# Side-chain replacements in a minibinder against a Streptomyces LexA domain protein

The target is a LexA repressor DNA-binding domain-containing protein from Streptomyces.

Target sequence: MGRYREYLTERQEQILRHIRMAITGQGDAPTVAELAAAMGMQPSSLHYQLRELETKGAIVREPHRHRGIRLA

Starting binder sequence: PELTPEDLAYQEYDQFLEEFPFTPDDADLDLEGKSREELERMLAFKRRMAREHARRFGDGIPEARALKAELEEHIRLLEEALA

The two are predicted to dock like this:
Amino acid sequence: MGRYREYLTERQEQILRHIRMAITGQGDAPTVAELAAAMGMQPSSLHYQLRELETKGAIVREPHRHRGIRLA
Amino acid sequence: PELTPEDLAYQEYDQFLEEFPFTPDDADLDLEGKSREELERMLAFKRRMAREHARRFGDGIPEARALKAELEEHIRLLEEALA
Repeated sequence: MGRYREYLTERQEQILRHIRMAITGQGDAPTVAELAAAMGMQPSSLHYQLRELETKGAIVREPHRHRGIRLA
Repeated sequence: PELTPEDLAYQEYDQFLEEFPFTPDDADLDLEGKSREELERMLAFKRRMAREHARRFGDGIPEARALKAELEEHIRLLEEALA
């Protein structure tokens, strides 16, 4: 099984769906600010969840880019 | 190098976040059932983070401005809870 799929919370799955929709719809990853707005999340809450997703291997981040989120 | 000033700002912002890892309680500002000592710890963390944020980021990237506003509101709410 894929490591990240087994242990994602429902909220984390929703975040991944929004990332996928942004990539599919506009051809590029959302910024963290755009994603926080789309999810209705405070910045700190989204940063926590993105760190969890990265730890679980569901995303990869390029830290020097505002659109640096990549799906694994 | 190819990095723009904006790229460097995002790099600095990411480094800052590594120095201030959020917990679920701090990230969501969950005040329910917290002792005074826990609230004081949360406030001290938010104040330290806000001071370091202000020192490093002026008119920063949108993400940094949004976090600054969150920190200011969280500090206000924690101060009210401890008043």

The structures and the effect of each sequence change are inferred from computed predictions, not measured.

## Binder helix 2 and target S44 and S45

Trial 1 makes the replacement A27G in helix 2 of the binder. All told, the A27G variant is predicted to bind the target about as well as the starting design. Binder A27 rests against target S44 and S45 and hydrogen bonds to both through its backbone. Glycine, lacking the methyl group, keeps only the backbone bond to S44. The hydrogen bonds from binder D28 to target S45 and from binder H74 to target Q42 also disappear, which suggests that the lost contacts contribute little. The starting design remains the running best.

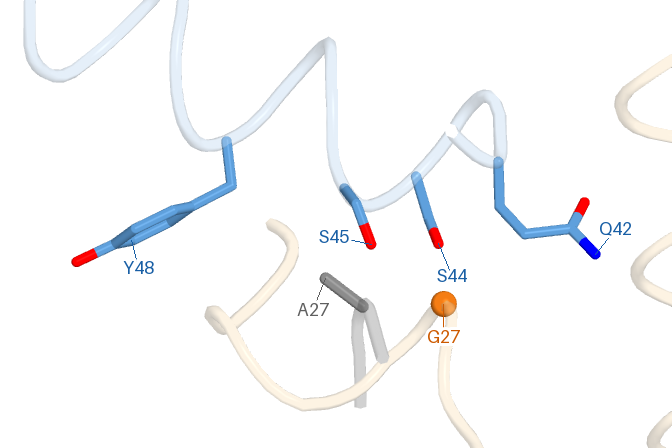
Replacement A27G near target Q42, S44, S45 and Y48, with the old side chain in gray, the new one in orange and the target's residues in blue. The close-ups each come from a single predicted structure, whose polar contacts are dashed; the discussion ignores those that don't recur across predictions.

Trial 2 changes the next binder residue, with D28T. The D28T variant is expected to show binding on par with the running best. The aspartate hydrogen bonds to target S45, whereas the neutral, branched threonine makes no lasting contact with the target. As in trial 1, the bond to S45 appears dispensable, perhaps because water can satisfy the serine about as well. D28 is retained.

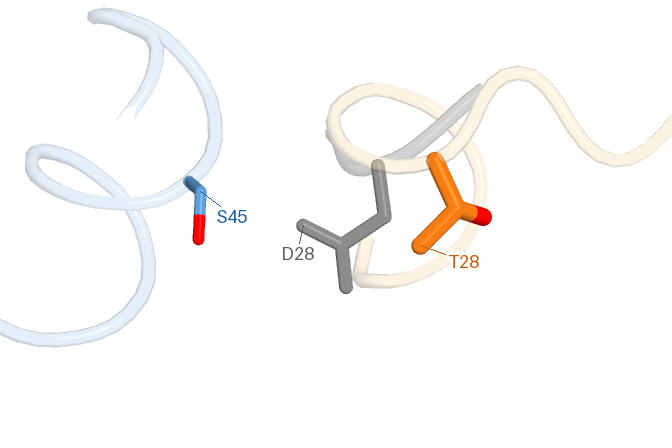
Replacement D28T, shown with target S45.

## Binder helix 1 and target H47 and R61

Trial 3 introduces L17M in helix 1. Predicted affinity for the target following L17M, with the running best as reference, increases greatly. Leucine and methionine both lie against target H47, so the new contacts arise elsewhere. Binder Y10 now meets target V32 and hydrogen bonds to target R61, while binder E18 forms a salt bridge with target R51. A plausible reading is that the flexible, unbranched methionine adapts better to the histidine ring and lets the rest of the helix settle against the target. L17M is carried forward into the new running best.

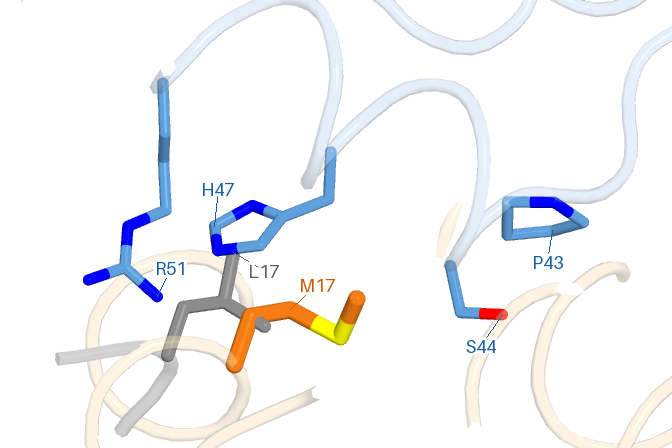
Replacement L17M, shown with target P43, S44, H47 and R51.

Trial 4 alters the same position with M17V. Benchmarked against the running best, the M17V variant ranks lower for predicted binding. Valine still touches target H47, and binder Y13 gains both packing and a hydrogen bond with that histidine, but binder E63 no longer lies against target H66. Since leucine, methionine and valine all reach H47, the manner of the fit seems to matter more than the contact itself, with both shorter, branched side chains faring less well. M17 stays.

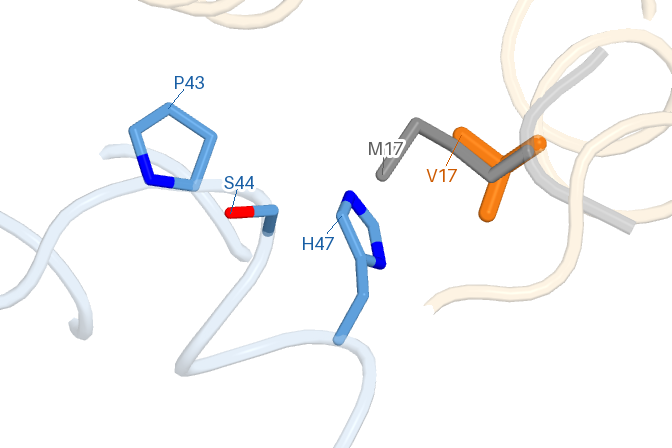
Replacement M17V, shown with target P43, S44 and H47.

Trial 5 makes D14M, one turn earlier in helix 1. As a result of D14M, modelled affinity is neither appreciably gained nor lost. Binder D14 forms a salt bridge with target R61, and the uncharged methionine gives this up and leans on target H47 instead. The new packing may offset the lost charge pair, or neither may count for much. The running best keeps D14.

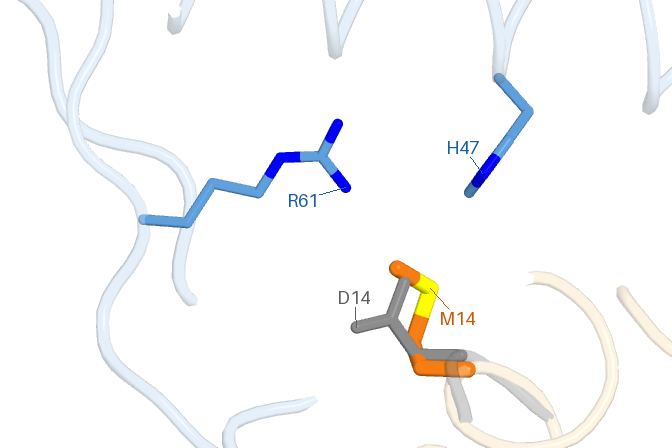
Replacement D14M, shown with target H47 and R61.

## The target segment from Q42 to S45

Trial 6 introduces E70I in helix 4 of the binder. As far as predicted binding goes, E70I is highly detrimental. Binder E70 lies along target Q42 and P43 and hydrogen bonds to both the backbone and the side chain of target S44. With isoleucine, the binder cannot be placed reliably on the target, so no new contacts can be described. S44 sits near the start of a target helix, where backbone amides typically lack partners and a carboxylate is a good match. Isoleucine cannot accept such bonds, which may account for the result, and E70 is kept.

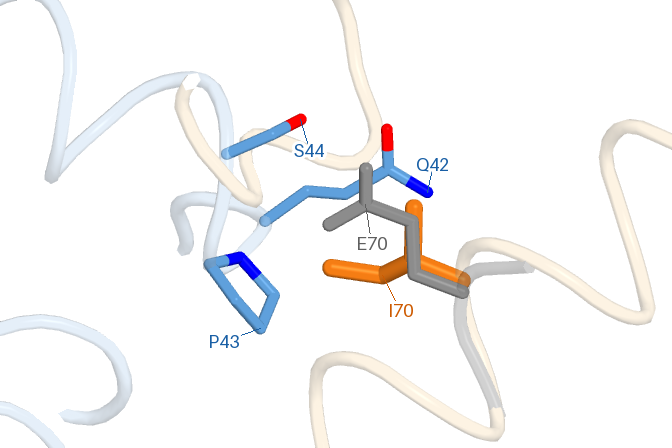
Replacement E70I, overlaid on the pose of the running best, with target Q42, P43 and S44.

Trial 7 repeats A27G, now in the binder that carries M17. All told, this variant is computed to bind the target much as the running best does. Here binder A27 touches target S44 and S45, and glycine exchanges that packing for a backbone hydrogen bond to S44. The bond from binder D28 to target S45 is again lost. The alanine methyl group thus seems to add little in either background, and the replacement is not adopted.

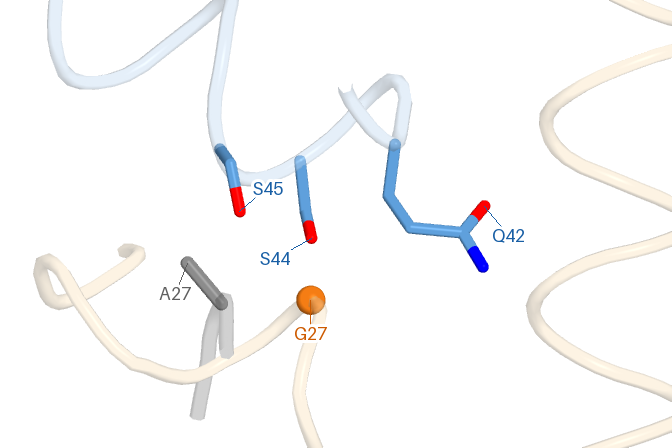
Replacement A27G, shown with target Q42, S44 and S45.

Trial 8 returns to helix 4 with E70Y. The E70Y variant is expected to show far weaker binding than the running best. The glutamate's hydrogen bonds to target S44 give way to a complex whose arrangement is too uncertain to interpret. Tyrosine can hydrogen bond, but its neutral hydroxyl sits at the end of a bulky, rigid ring and probably cannot stand in for a carboxylate that engages backbone and side chain together. The running best is unchanged.

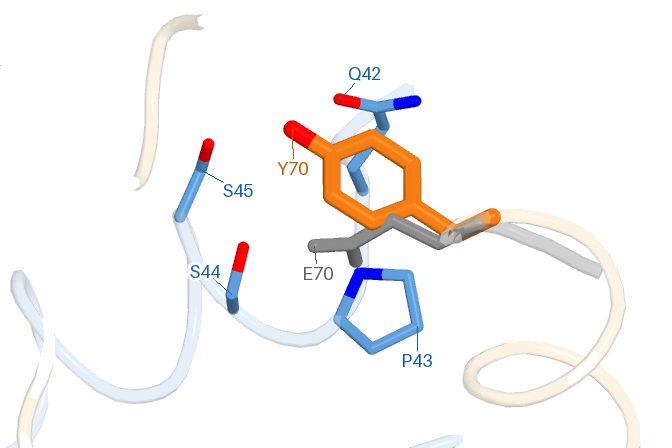
Replacement E70Y, overlaid on the pose of the running best, with target Q42, P43, S44 and S45.

## Binder helix 4 and target V32, A33 and P43

Trial 9 makes E63H, two turns earlier in helix 4. Relative to the running best, computed affinity decreases following E63H. Binder E63 hydrogen bonds to the backbone of target V32 and A33 and to target H66, and it fits against all three. Histidine preserves only the packing with V32, and a hydrogen bond gained between binder D7 and target H66 evidently does not make up the difference. V32 and A33 begin another target helix, so this glutamate probably also caps exposed backbone amides. E63 is retained.

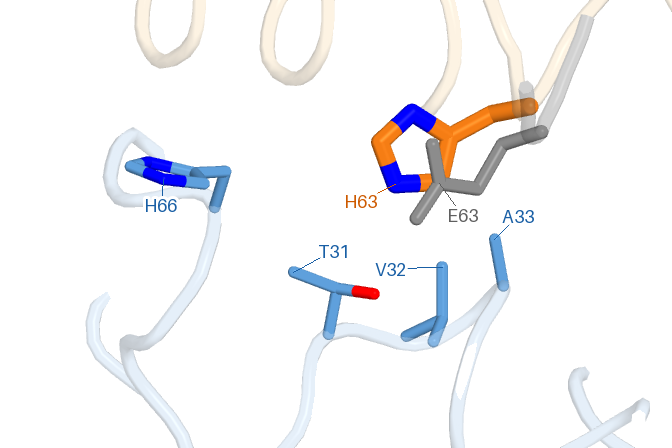
Replacement E63H, shown with target T31, V32, A33 and H66.

Trial 10 introduces L67F, between binder E63 and E70 on the same helical face. Set against the running best, the L67F variant ranks lower for modelled binding. Leucine and phenylalanine both sit against target P43, so the contacts alone do not explain the decline. The larger aromatic ring may simply fit less comfortably beside the proline. L67 stays in place.

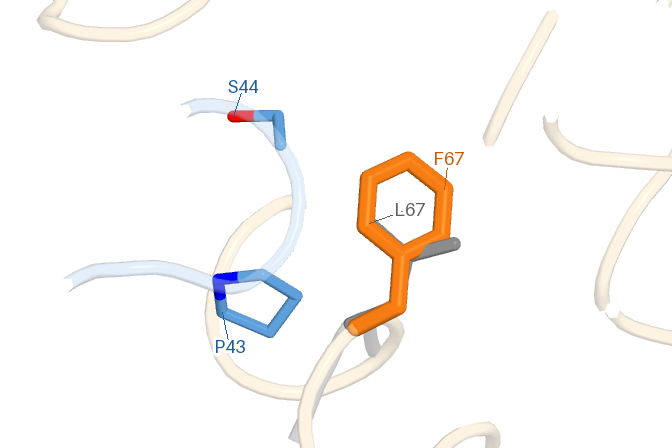
Replacement L67F, shown with target P43 and S44.

## Binder helix 1 and target R51 and R65

Trial 11 makes E18Y, next to binder M17. As a result of E18Y, some predicted affinity toward the target is lost. Binder E18 hydrogen bonds to target H47 and pairs with the positive charge of target R51. Tyrosine lies against R51 but makes neither polar interaction, which suggests that an acidic side chain suits this spot better than a large neutral ring. The replacement is not carried forward.

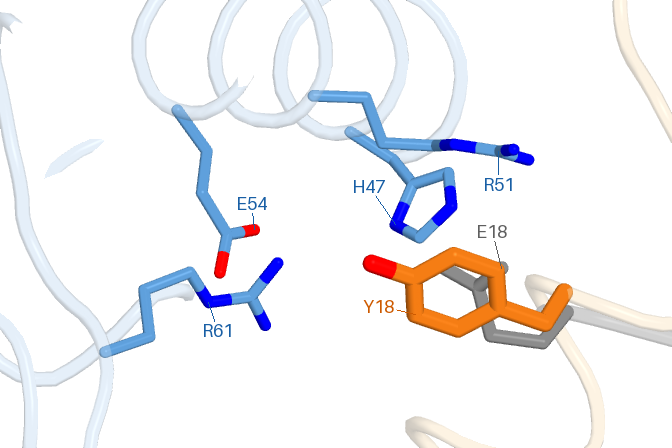
Replacement E18Y, shown with target H47, R51, E54 and R61.

Trial 12 introduces D7E near the start of helix 1. For binding to the target, D7E is predicted to be detrimental. Binder D7 nestles against target R65, forms a salt bridge with it and hydrogen bonds to the backbone of target H66, while glutamate only grazes target H64. Binder L3 also loses its contact with R65, and binder Y10 its packing with target V32 and its bond to target R61, although binder H74 gains packing with target Q42. Because the charge is unchanged, the extra methylene group probably carries the carboxylate out of register with this target loop. D7 is kept.

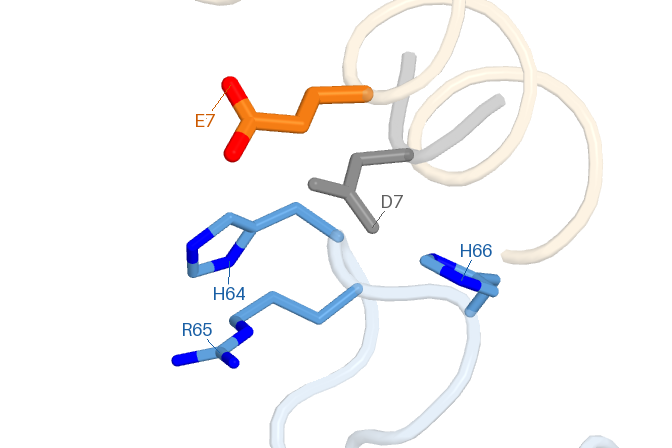
Replacement D7E, shown with target H64, R65 and H66.

## The surface around target P43 and S44

Trial 13 makes E70A in helix 4. All told, the E70A variant is predicted to bind the target far more weakly than the running best. Alanine has no side-chain group to replace the glutamate's hydrogen bonds to target S44, and no dependable binding arrangement emerges. Since a small residue fares poorly just as isoleucine and tyrosine do, the likeliest common cause is loss of the glutamate's interactions rather than crowding. E70 again remains.

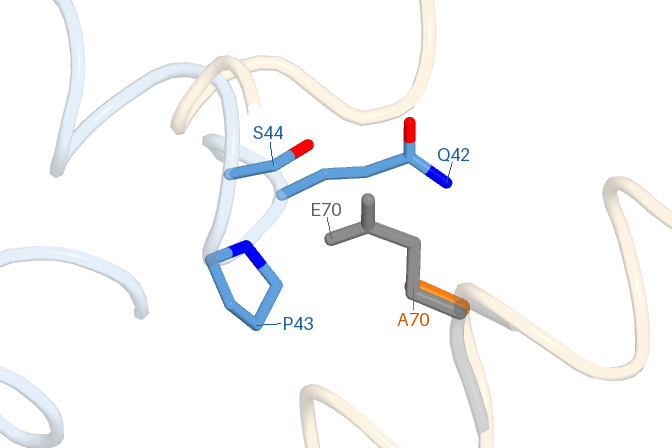
Replacement E70A, overlaid on the pose of the running best, with target Q42, P43 and S44.

Trial 14 introduces F22A in the binder loop between helices 1 and 2. The F22A variant is expected to show stronger binding than the running best. Binder F22 presses on target S44, whereas alanine only brushes target Y48, and the hydrogen bond from binder Y10 to target R61 is lost. These contacts do not explain the improvement. One possibility is that removing a bulky nonpolar ring from beside a polar serine eases the fit of the surrounding interface. F22A joins L17M in the new running best.

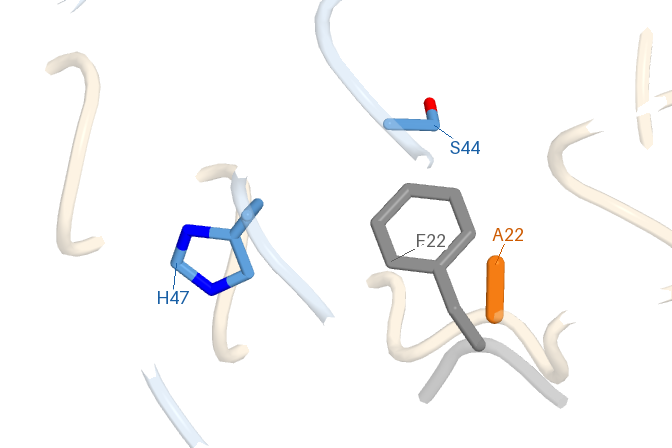
Replacement F22A, shown with target S44 and H47.

Trial 15 makes H74T, one turn beyond binder E70. Following H74T, predicted affinity is maintained at about the level of the running best. Binder H74 hydrogen bonds to target Q42, and the shorter threonine finds no consistent partner. Elsewhere, binder Y10 trades its contact with target P63 for one with H64 and a hydrogen bond to R61, binder Y13 bonds to target H47, and binder E18 loses its polar links to target H47 and R51. These shifts may balance out, and they suggest that neither the H74 bond nor the E18 links are indispensable. H74 is retained.

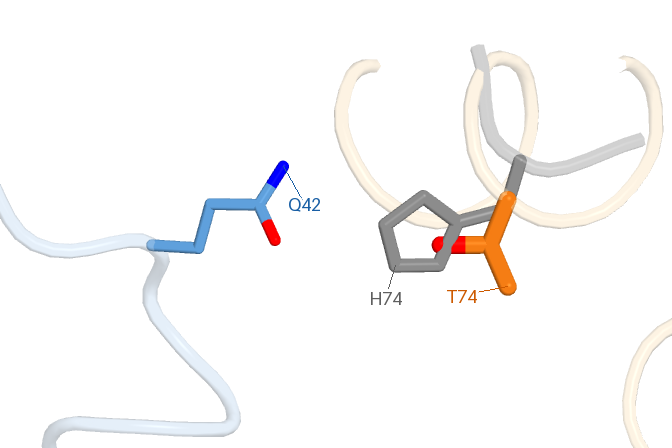
Replacement H74T, shown with target Q42.

Trial 16 introduces L67V in helix 4. Benchmarked against the running best, the L67V variant ranks lower for computed binding. Valine, like leucine, touches target P43, while binder Y10 regains its bond to target R61 and loses its contact with target P63. These changes offer no clear cause. Together with L67F, however, the result suggests that leucine's size and shape suit the space beside the proline, since both a larger and a smaller nonpolar residue do less well. L67 is kept.

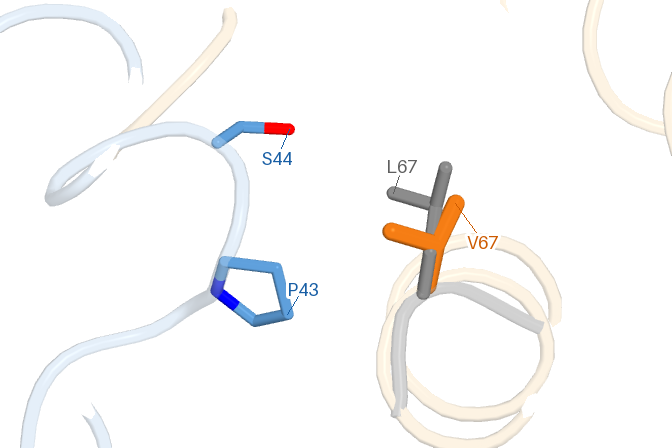
Replacement L67V, shown with target P43 and S44.

## The interface as a whole

The best design overall carries L17M and F22A. It is predicted to bind far better than the starting design, and its interface is modelled with confidence.

Final binder sequence: PELTPEDLAYQEYDQFMEEFPATPDDADLDLEGKSREELERMLAFKRRMAREHARRFGDGIPEARALKAELEEHIRLLEEALA

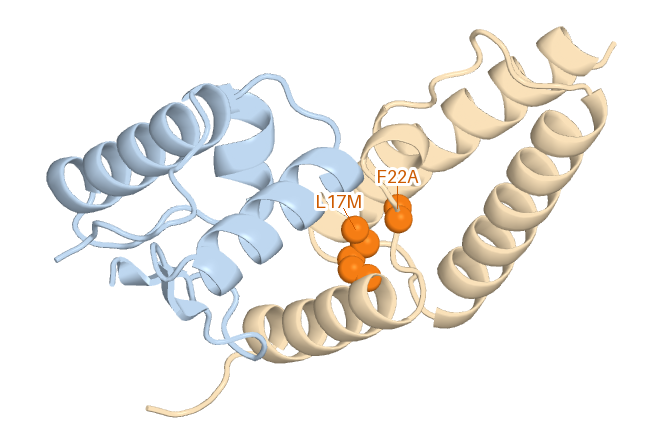
The whole final complex, with the target in pale blue, the binder in pale orange and the side chains changed by L17M and F22A as orange spheres.

The predictions favor a binder that engages this target chiefly through helices 1 and 4. On helix 4, they favor glutamates facing the starts of two target helices, with binder E70 at target S44 and binder E63 at target V32 and A33. Position 70 is the most sensitive of those tested, tolerating none of isoleucine, tyrosine or alanine. Between the glutamates, leucine at position 67 is preferred to phenylalanine or valine against target P43.

On helix 1, the predictions favor methionine over leucine or valine at position 17 against target H47, the short aspartate at position 7 beside target R65 and H66, and glutamate over tyrosine at position 18 near target R51. In the following binder loop, alanine is preferred to phenylalanine at position 22. Binder positions 14, 27, 28 and 74 accept the replacements tried with little predicted effect. The changes to avoid are removing the carboxylate at 63 or 70, lengthening the one at 7, placing a branched side chain at 17, and putting a bulky aromatic ring at 18, 22 or 67.